The target is the antitoxin HicB.

Target sequence: MRYPIKLKQDGKFFLVTFPDIPEAITQGEGEEQALHAAKEALETALDFYFEENRIVPSPSLLKRKQRYVELPVSLAAKVLLLNEMLRQKVRPAELARRLHTTPQEINRLTNIRHTSKIDGIADAMKALGKTLQISAANDLAA

Starting binder sequence: MRRRRERRRAWAIIFDGPDAEETVERLFEEYRRRSGNLTREDMEELKEELERAGIKVRIAEVRR

Backbone model:
Amino acid sequence: MRYPIKLKQDGKFFLVTFPDIPEAITQGEGEEQALHAAKEALETALDFYFEENRIVPSPSLLKRKQRYVELPVSLAAKVLLLNEMLRQKVRPAELARRLHTTPQEINRLTNIRHTSKIDGIADAMKALGKTLQISAANDLAA
Amino acid sequence: MRRRRERRRAWAIIFDGPDAEETVERLFEEYRRRSGNLTREDMEELKEELERAGIKVRIAEVRR
Repeated sequence: MRYPIKLKQDGKFFLVTFPDIPEAITQGEGEEQALHAAKEALETALDFYFEENRIVPSPSLLKRKQRYVELPVSLAAKVLLLNEMLRQKVRPAELARRLHTTPQEINRLTNIRHTSKIDGIADAMKALGKTLQISAANDLAA
Repeated sequence: MRRRRERRRAWAIIFDGPDAEETVERLFEEYRRRSGNLTREDMEELKEELERAGIKVRIAEVRR
């Protein structure tokens, strides 16, 4: 999951905004700090989506040489799970029942501050009728 | 009082309100230009100004 960003330079500072996540703005001194700040700001904004049970917007297609922030793979998997639960209107207790586990375990899978095993997320997706697919591609930043 | 100046800190603003992006962007840039190195106190003042404008705001210091 690669979210496009917009960088606006003001002297030595770069303001960063997200076309797909309008609620988040950050800045940094120099481009490198600004990109690091953008990653943290995106993850902070997603934390609110998870807390509020809101569908996380899908990233827009990247234009050639467009700057972006890539979500950690573990967080991207949690976003897919949250969004699928919300689309199907499946609450943690229902999903826990399907998986023969507790609602607390499901809440951990949809909490970006908890470390979750990828197979746990994949099993939850399968209980929703979805297959979590993994692929590797060449790095776009290269 | 000893000043402790790390490399300049980055701050994130998470806001809620229709058509607020331009206002948040403008004020964030203005505070950065005035202060040069935004403290938590500066960010709380920015938050208060945004809230007076009807924009719900949370601030977060960016971790290294």

All structures and effects on binding described here were predicted by computer, not measured.

## Trial 1: Position 12

Ala12Ile was predicted to stabilize the complex greatly, and the variant became the parent, the design on which further changes were made. In the binder's first strand, alanine had touched only target Ala41, whereas isoleucine also reached target Glu40. The larger, branched side chain probably filled space against the target helix.

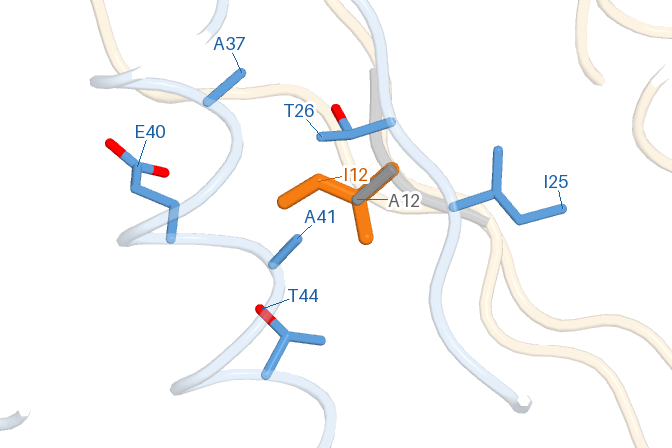
Ala12Ile near target Glu40, Ala41 and Thr44, with the old side chain gray, the new one orange and target residues blue. Throughout, dashed lines are the polar contacts of just the one model drawn; only those that persist from model to model count as bonds in the text.

## Trial 2: Positions 8, 15 and 32

Arg8Lys/Phe15Val/Arg32Gly strongly destabilized the modelled complex and was discarded. In a binder loop, Lys8 lay against target Glu29 but lacked the earlier backbone hydrogen bond to target Gln33. In the first strand, Val15 held target Glu23 but lost Pro22 and Ile25. In the second helix, Gly32 gave up target Phe13 and Gln27. Any of these losses could have contributed.

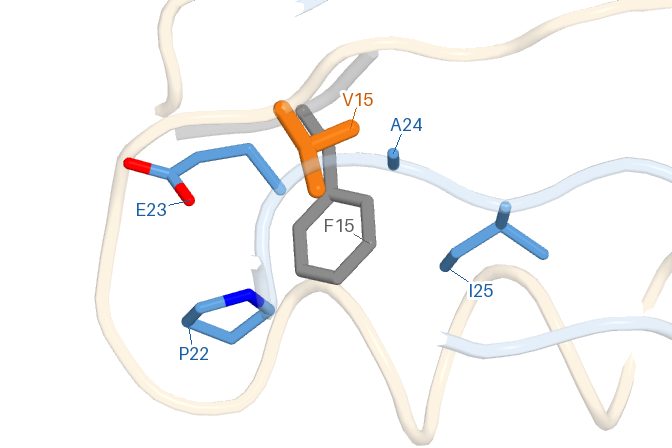
Phe15Val beside target Pro22, Glu23, Ala24 and Ile25.

## Trial 3: Positions 13, 28 and 32

For Ile13Val/Phe28Lys/Arg32Leu, a large destabilization was predicted, and the parent stood. The variant could not be placed reliably, so its contacts were unknown. In the parent, Ile13 paired with the backbone of target Ile25, Phe28 covered target Leu15, Ile25, Thr26 and Gln27, and Arg32 hydrogen-bonded to target Gln27. A charged lysine may have suited the partly nonpolar patch poorly, but that change was not isolated.

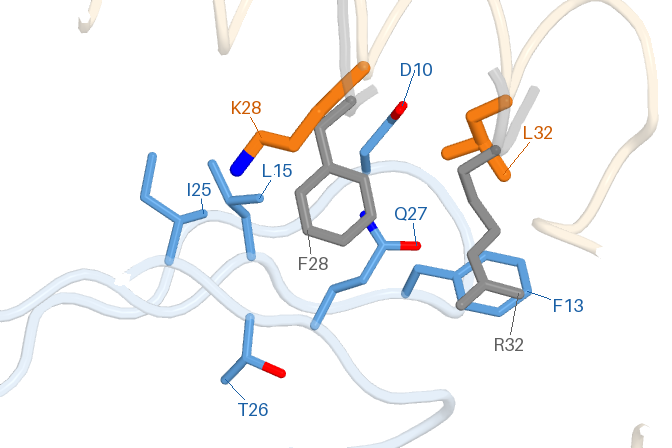
Phe28Lys/Arg32Leu laid onto the parent's pose, near target Phe13, Leu15, Ile25 and Gln27.

## Trial 4: Positions 32, 38 and 64

Arg32Trp/Leu38Phe/Arg64Met was predicted to destabilize the complex and was not kept. Binder Trp32 still met target Phe13 but lost both packing and a hydrogen bond with target Gln27. The binder's loop residues Phe38 and Ala10 gained contact with that glutamine, while position 64 still only grazed target His36. The added packing may not have repaid the lost polar bond.

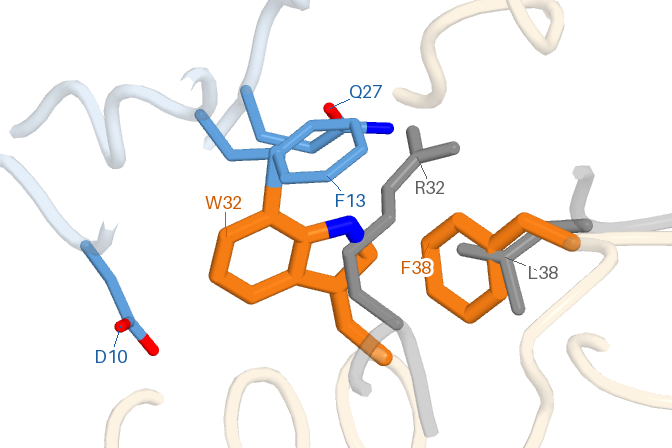
Arg32Trp/Leu38Phe with target Asp10, Phe13 and Gln27.

## Trial 5: Positions 25, 29 and 63

Glu25Ala/Glu29Gln/Arg63Lys stabilized the modelled complex and gave a new parent. In the second helix, binder Glu29 had formed a salt bridge with target Lys8 but also sat near the like-charged target Asp10. Neutral Gln29 rested on target Leu15 instead. Binder Ala25 only brushed the target, and Lys63 kept its backbone hydrogen bonds to target His36 and Glu40 while losing a salt bridge to the latter. Relief of repulsion was a plausible cause, although the three changes were not separated.

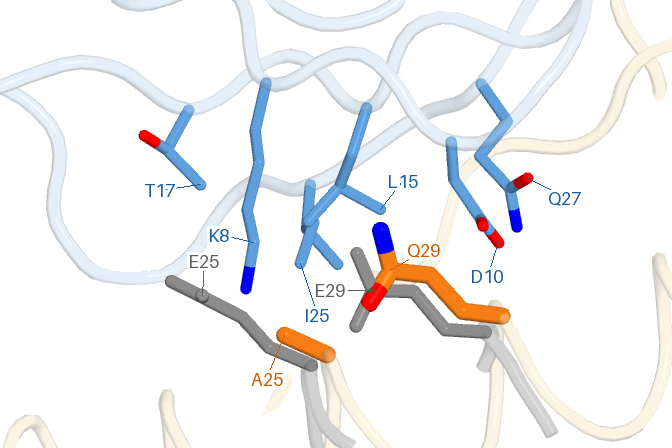
Glu25Ala/Glu29Gln near target Lys8, Asp10, Leu15 and Ile25.

## Trial 6: Position 58

Arg58Tyr was predicted to stabilize the complex and was carried forward. In the binder's second strand, arginine had leaned on target Phe48, and tyrosine reached both Phe48 and Thr44. An aromatic ring probably matched this uncharged patch of the target helix better. Elsewhere, binder Ala10 and Phe28 gained contact with target Gln33 and Leu15, respectively, and binder Arg32 formed a hydrogen bond to target Gln27.

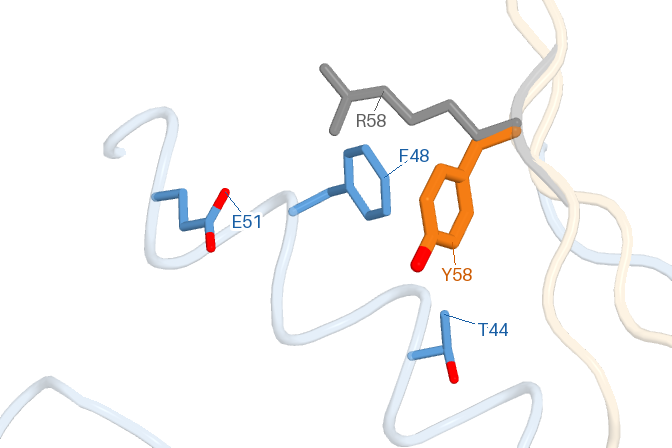
Arg58Tyr beside target Thr44, Phe48 and Glu51.

## Trial 7: Position 37

Asn37Leu destabilized the predicted complex and was dropped. Neither side chain at this binder loop position made steady contact with the target. Binder Ala10 lost its contact with target Gln33, but nothing at the changed site explained the result.

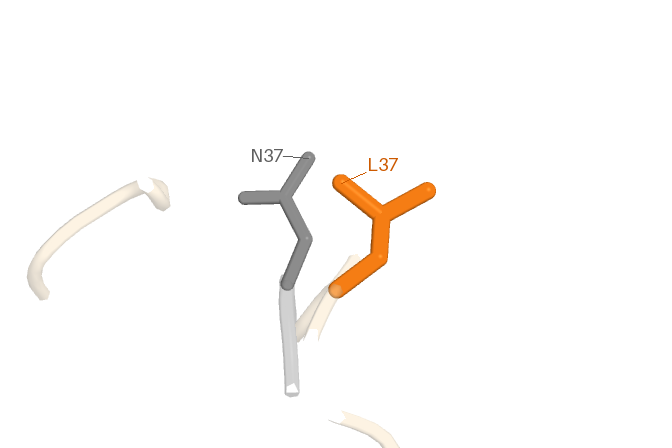
Asn37Leu, with no target residue close enough to be drawn.

## Trial 8: Position 10

With Ala10Pro, the complex was predicted to be less stable, so alanine stayed. Proline in this binder loop kept target Gln33 and added target Ala37, but binder Arg8 no longer lay against target Glu29. The ring may have constrained the backbone leading into the first strand, at a cost greater than the benefit of the new contact.

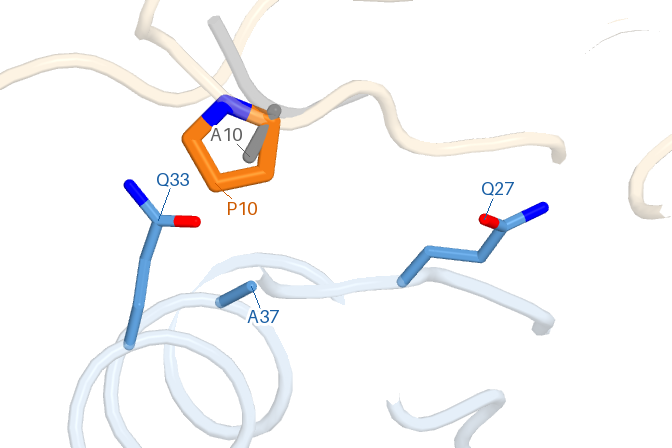
Ala10Pro near target Gln27, Gln33 and Ala37.

## Trial 9: Position 41

Glu41Asp left predicted stability essentially unchanged and was not adopted. Neither acid, in the binder's third helix, engaged the target steadily, which probably explained the tolerance. New packing between binder Arg33 and target Asp10 brought no evident benefit.

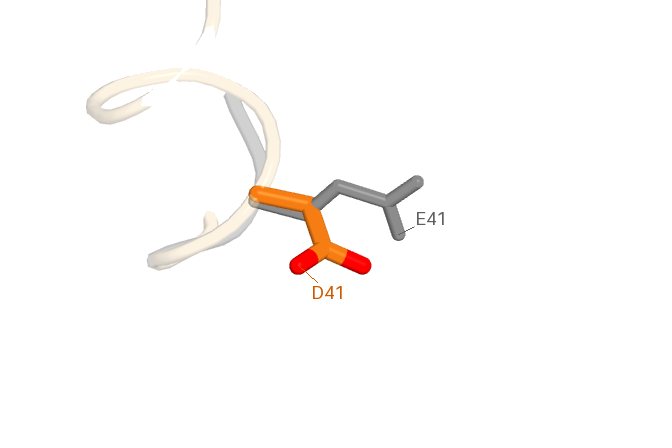
Glu41Asp, with no target residue near enough to show.

## Trial 10: Position 33

Arg33Gly was predicted to destabilize the complex, and the parent was retained. Arginine in the binder's second helix had formed a salt bridge with target Asp10, whereas glycine made no lasting contact. Loss of the charge pair was the simplest explanation, though glycine also tends to weaken helices.

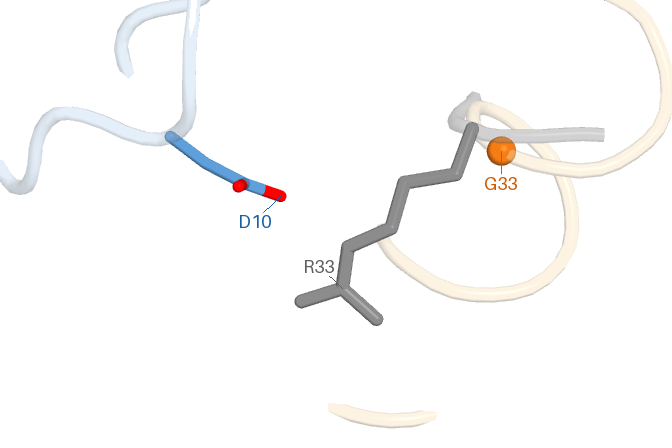
Arg33Gly beside target Asp10.

## Trial 11: Position 32

Arg32Thr was about neutral for predicted stability, so arginine remained. Although much shorter and uncharged, threonine preserved the contact with target Phe13 and the hydrogen bond to target Gln27, losing only the packing on that glutamine. This suggested that the preserved interactions mattered more here than length or positive charge.

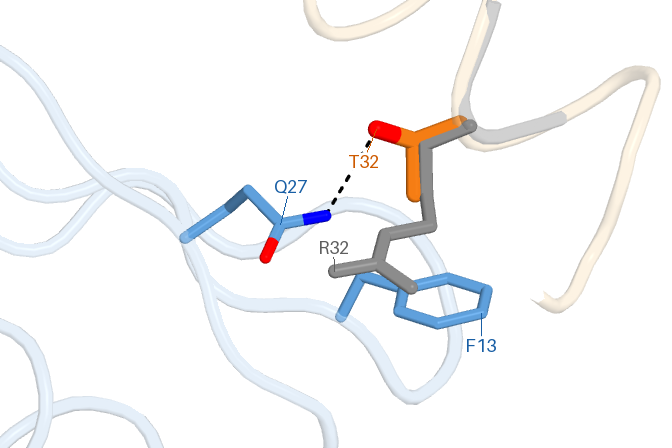
Arg32Thr with target Phe13 and Gln27.

## Trial 12: Position 35

Ser35Tyr destabilized the modelled complex and was set aside. Neither residue at this site in the second helix touched the target steadily, but binder Phe28 lost contact with target Leu15. The bulky ring may have acted indirectly by shifting the helix.

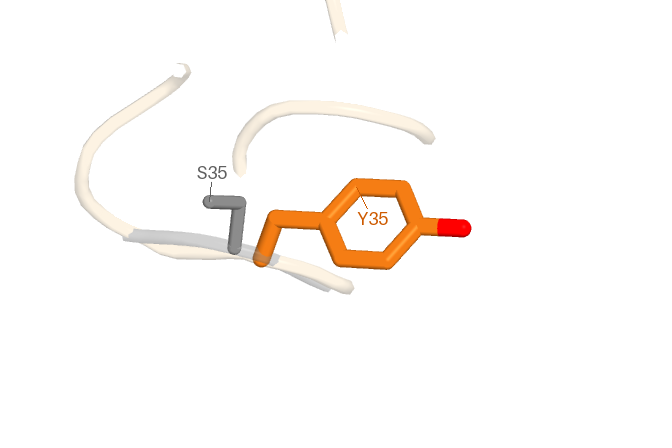
Ser35Tyr, with no target residue within drawing distance.

## Trial 13: Position 15

Phe15Val, now made alone, was predicted to destabilize the complex and was rejected. Valine kept the backbone hydrogen bond and packing with target Glu23 but did not reach target Ile25. Binder Phe28 also lost target Ile25 and Thr26. New contacts elsewhere, including a salt bridge from binder Arg32 to target Asp10, did not compensate. The strand pairing apparently benefited from a large side chain alongside it.

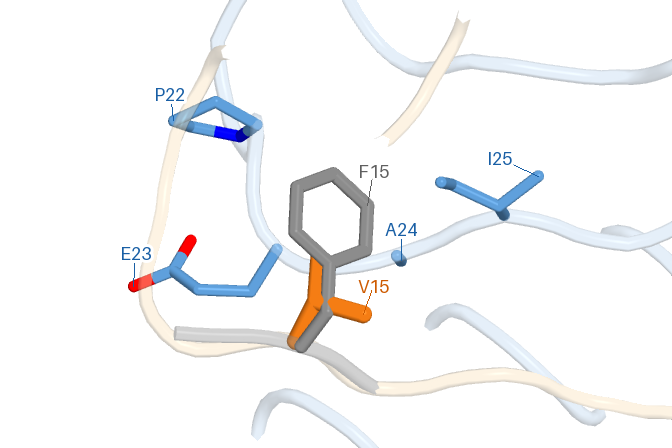
Phe15Val against the target segment from Pro22 to Ile25.

## Trial 14: Position 28

Phe28Met lowered the predicted stability of the complex, and phenylalanine stayed. From the second helix, methionine still touched target Thr26 and Gln27, but it lost target Leu15 and Ile25 and the backbone hydrogen bond to Gln27. Binder Ile13 also lost its packing on target Ile25. A slender, flexible side chain, though hydrophobic, seemed unable to cover the patch as the broad ring had.

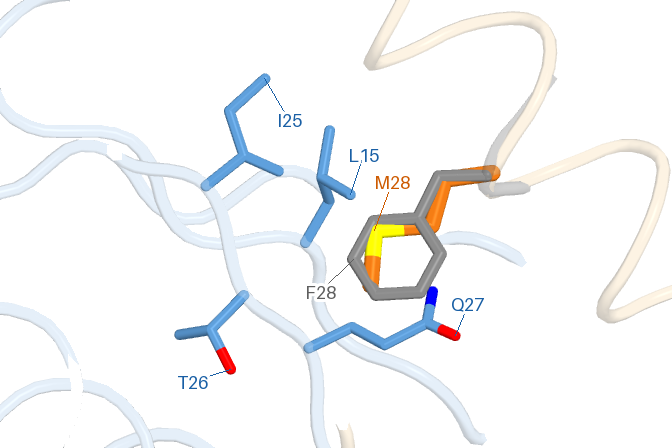
Phe28Met with target Leu15, Ile25, Thr26 and Gln27.

## Trial 15: Positions 21, 29 and 62

Glu21Trp/Gln29Arg/Val62Leu was predicted to destabilize the complex greatly and was discarded. In the parent's second helix, Glu21 had grazed target Thr17 and Pro22, and Gln29 had rested on target Leu15. Its loop residue Val62 had fitted against target Ala37 and Glu40. All three replacements were larger, so crowding was possible, but without a dependable model of the bound variant the cause remained unknown.

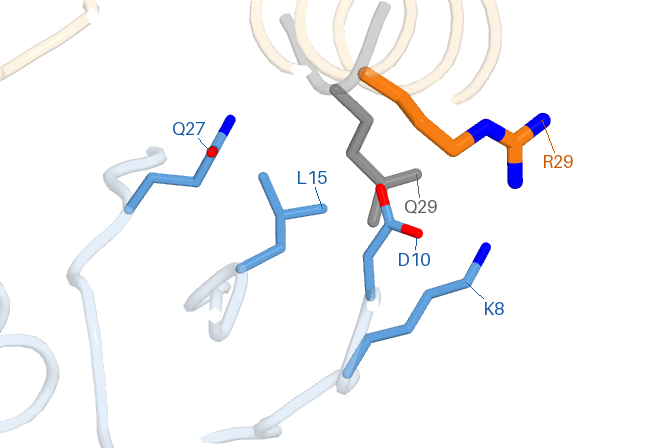
Gln29Arg laid onto the parent's pose, near target Lys8, Asp10, Leu15 and Gln27.

## Trial 16: Positions 10, 21 and 58

Ala10Pro/Glu21Thr/Tyr58Arg destabilized the computed complex, leaving the parent in place. Binder Pro10 again reached target Ala37, and Thr21 hydrogen-bonded to the backbone of target Pro22. Binder Arg58 traded contact with target Thr44 for a salt bridge to target Glu52. Proline at 10 and arginine at 58 had each fared worse in single comparisons, so they probably outweighed any gain from threonine.

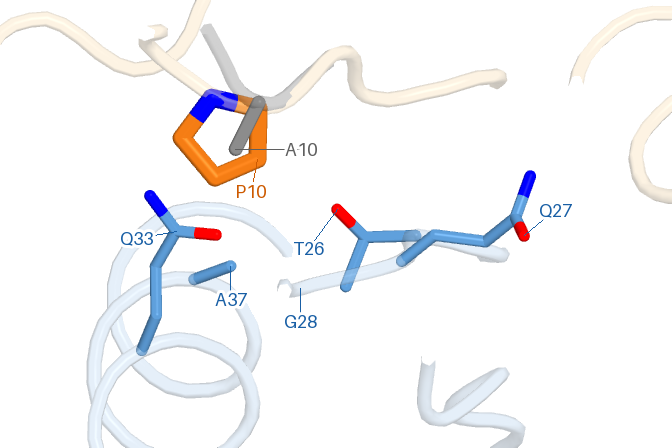
Ala10Pro with target Thr26, Gln27, Gly28, Gln33 and Ala37.

## Trial 17: Position 36

Gly36Gln made no appreciable difference to predicted stability and was not kept. Glycine in this binder loop had only skimmed target Phe13. Glutamine settled against that ring, while binder Ala10 lost target Gln33. The two effects may have cancelled, or both may have been minor.

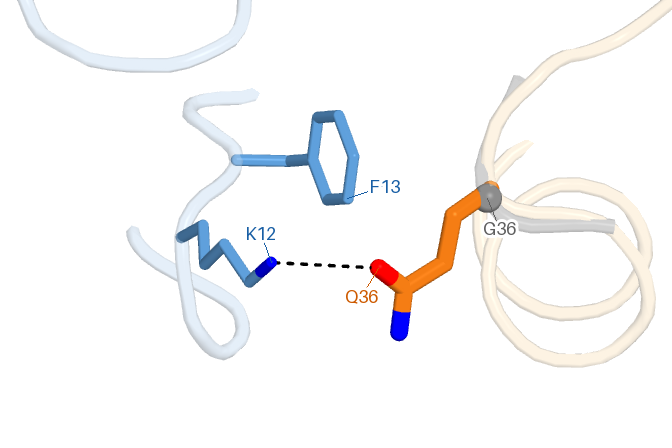
Gly36Gln near target Lys12 and Phe13.

## The final design

The best design was the parent produced in trial 6, carrying Ala12Ile/Glu25Ala/Glu29Gln/Arg58Tyr/Arg63Lys. Its complex was modelled with confidence and was predicted to be far more stable than that of the starting binder.

Final binder sequence: MRRRRERRRAWIIIFDGPDAEETVARLFQEYRRRSGNLTREDMEELKEELERAGIKVYIAEVKR

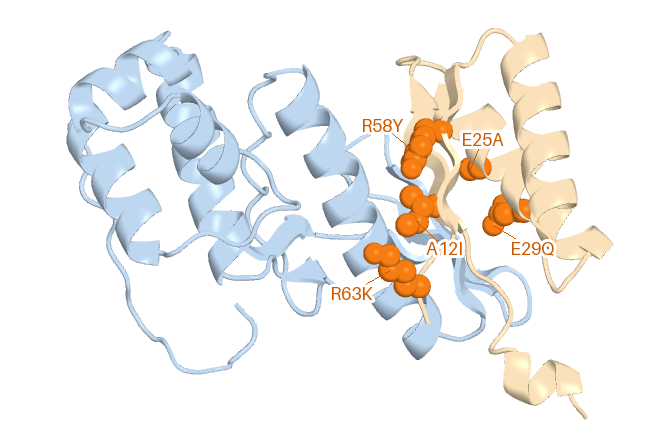
The whole final complex, with the target pale blue, the binder pale orange and side chains that differ from the start as orange spheres.

The predictions favored a binder whose first strand paired with the backbone of target Glu23 and Ile25 while substantial side chains covered the target helix from Glu40 to Phe48. Binder Ile12, Ile14 and Tyr58 supplied that cover, with single changes supporting a branched hydrophobic residue at 12 and an aromatic one at 58. Around target Ile25, phenylalanine was preferred at binder positions 15 and 28.

Along the binder's second helix, the predictions favored arginine at 33 opposite target Asp10, and either arginine or threonine at 32 as a hydrogen-bond partner for target Gln27. A neutral residue at binder position 29 was supported less directly. They disfavored smaller side chains at 15 and 28, glycine at 33, proline at 10, and bulky, more hydrophobic replacements at 35 and 37, even though those last two positions made no steady contact with HicB.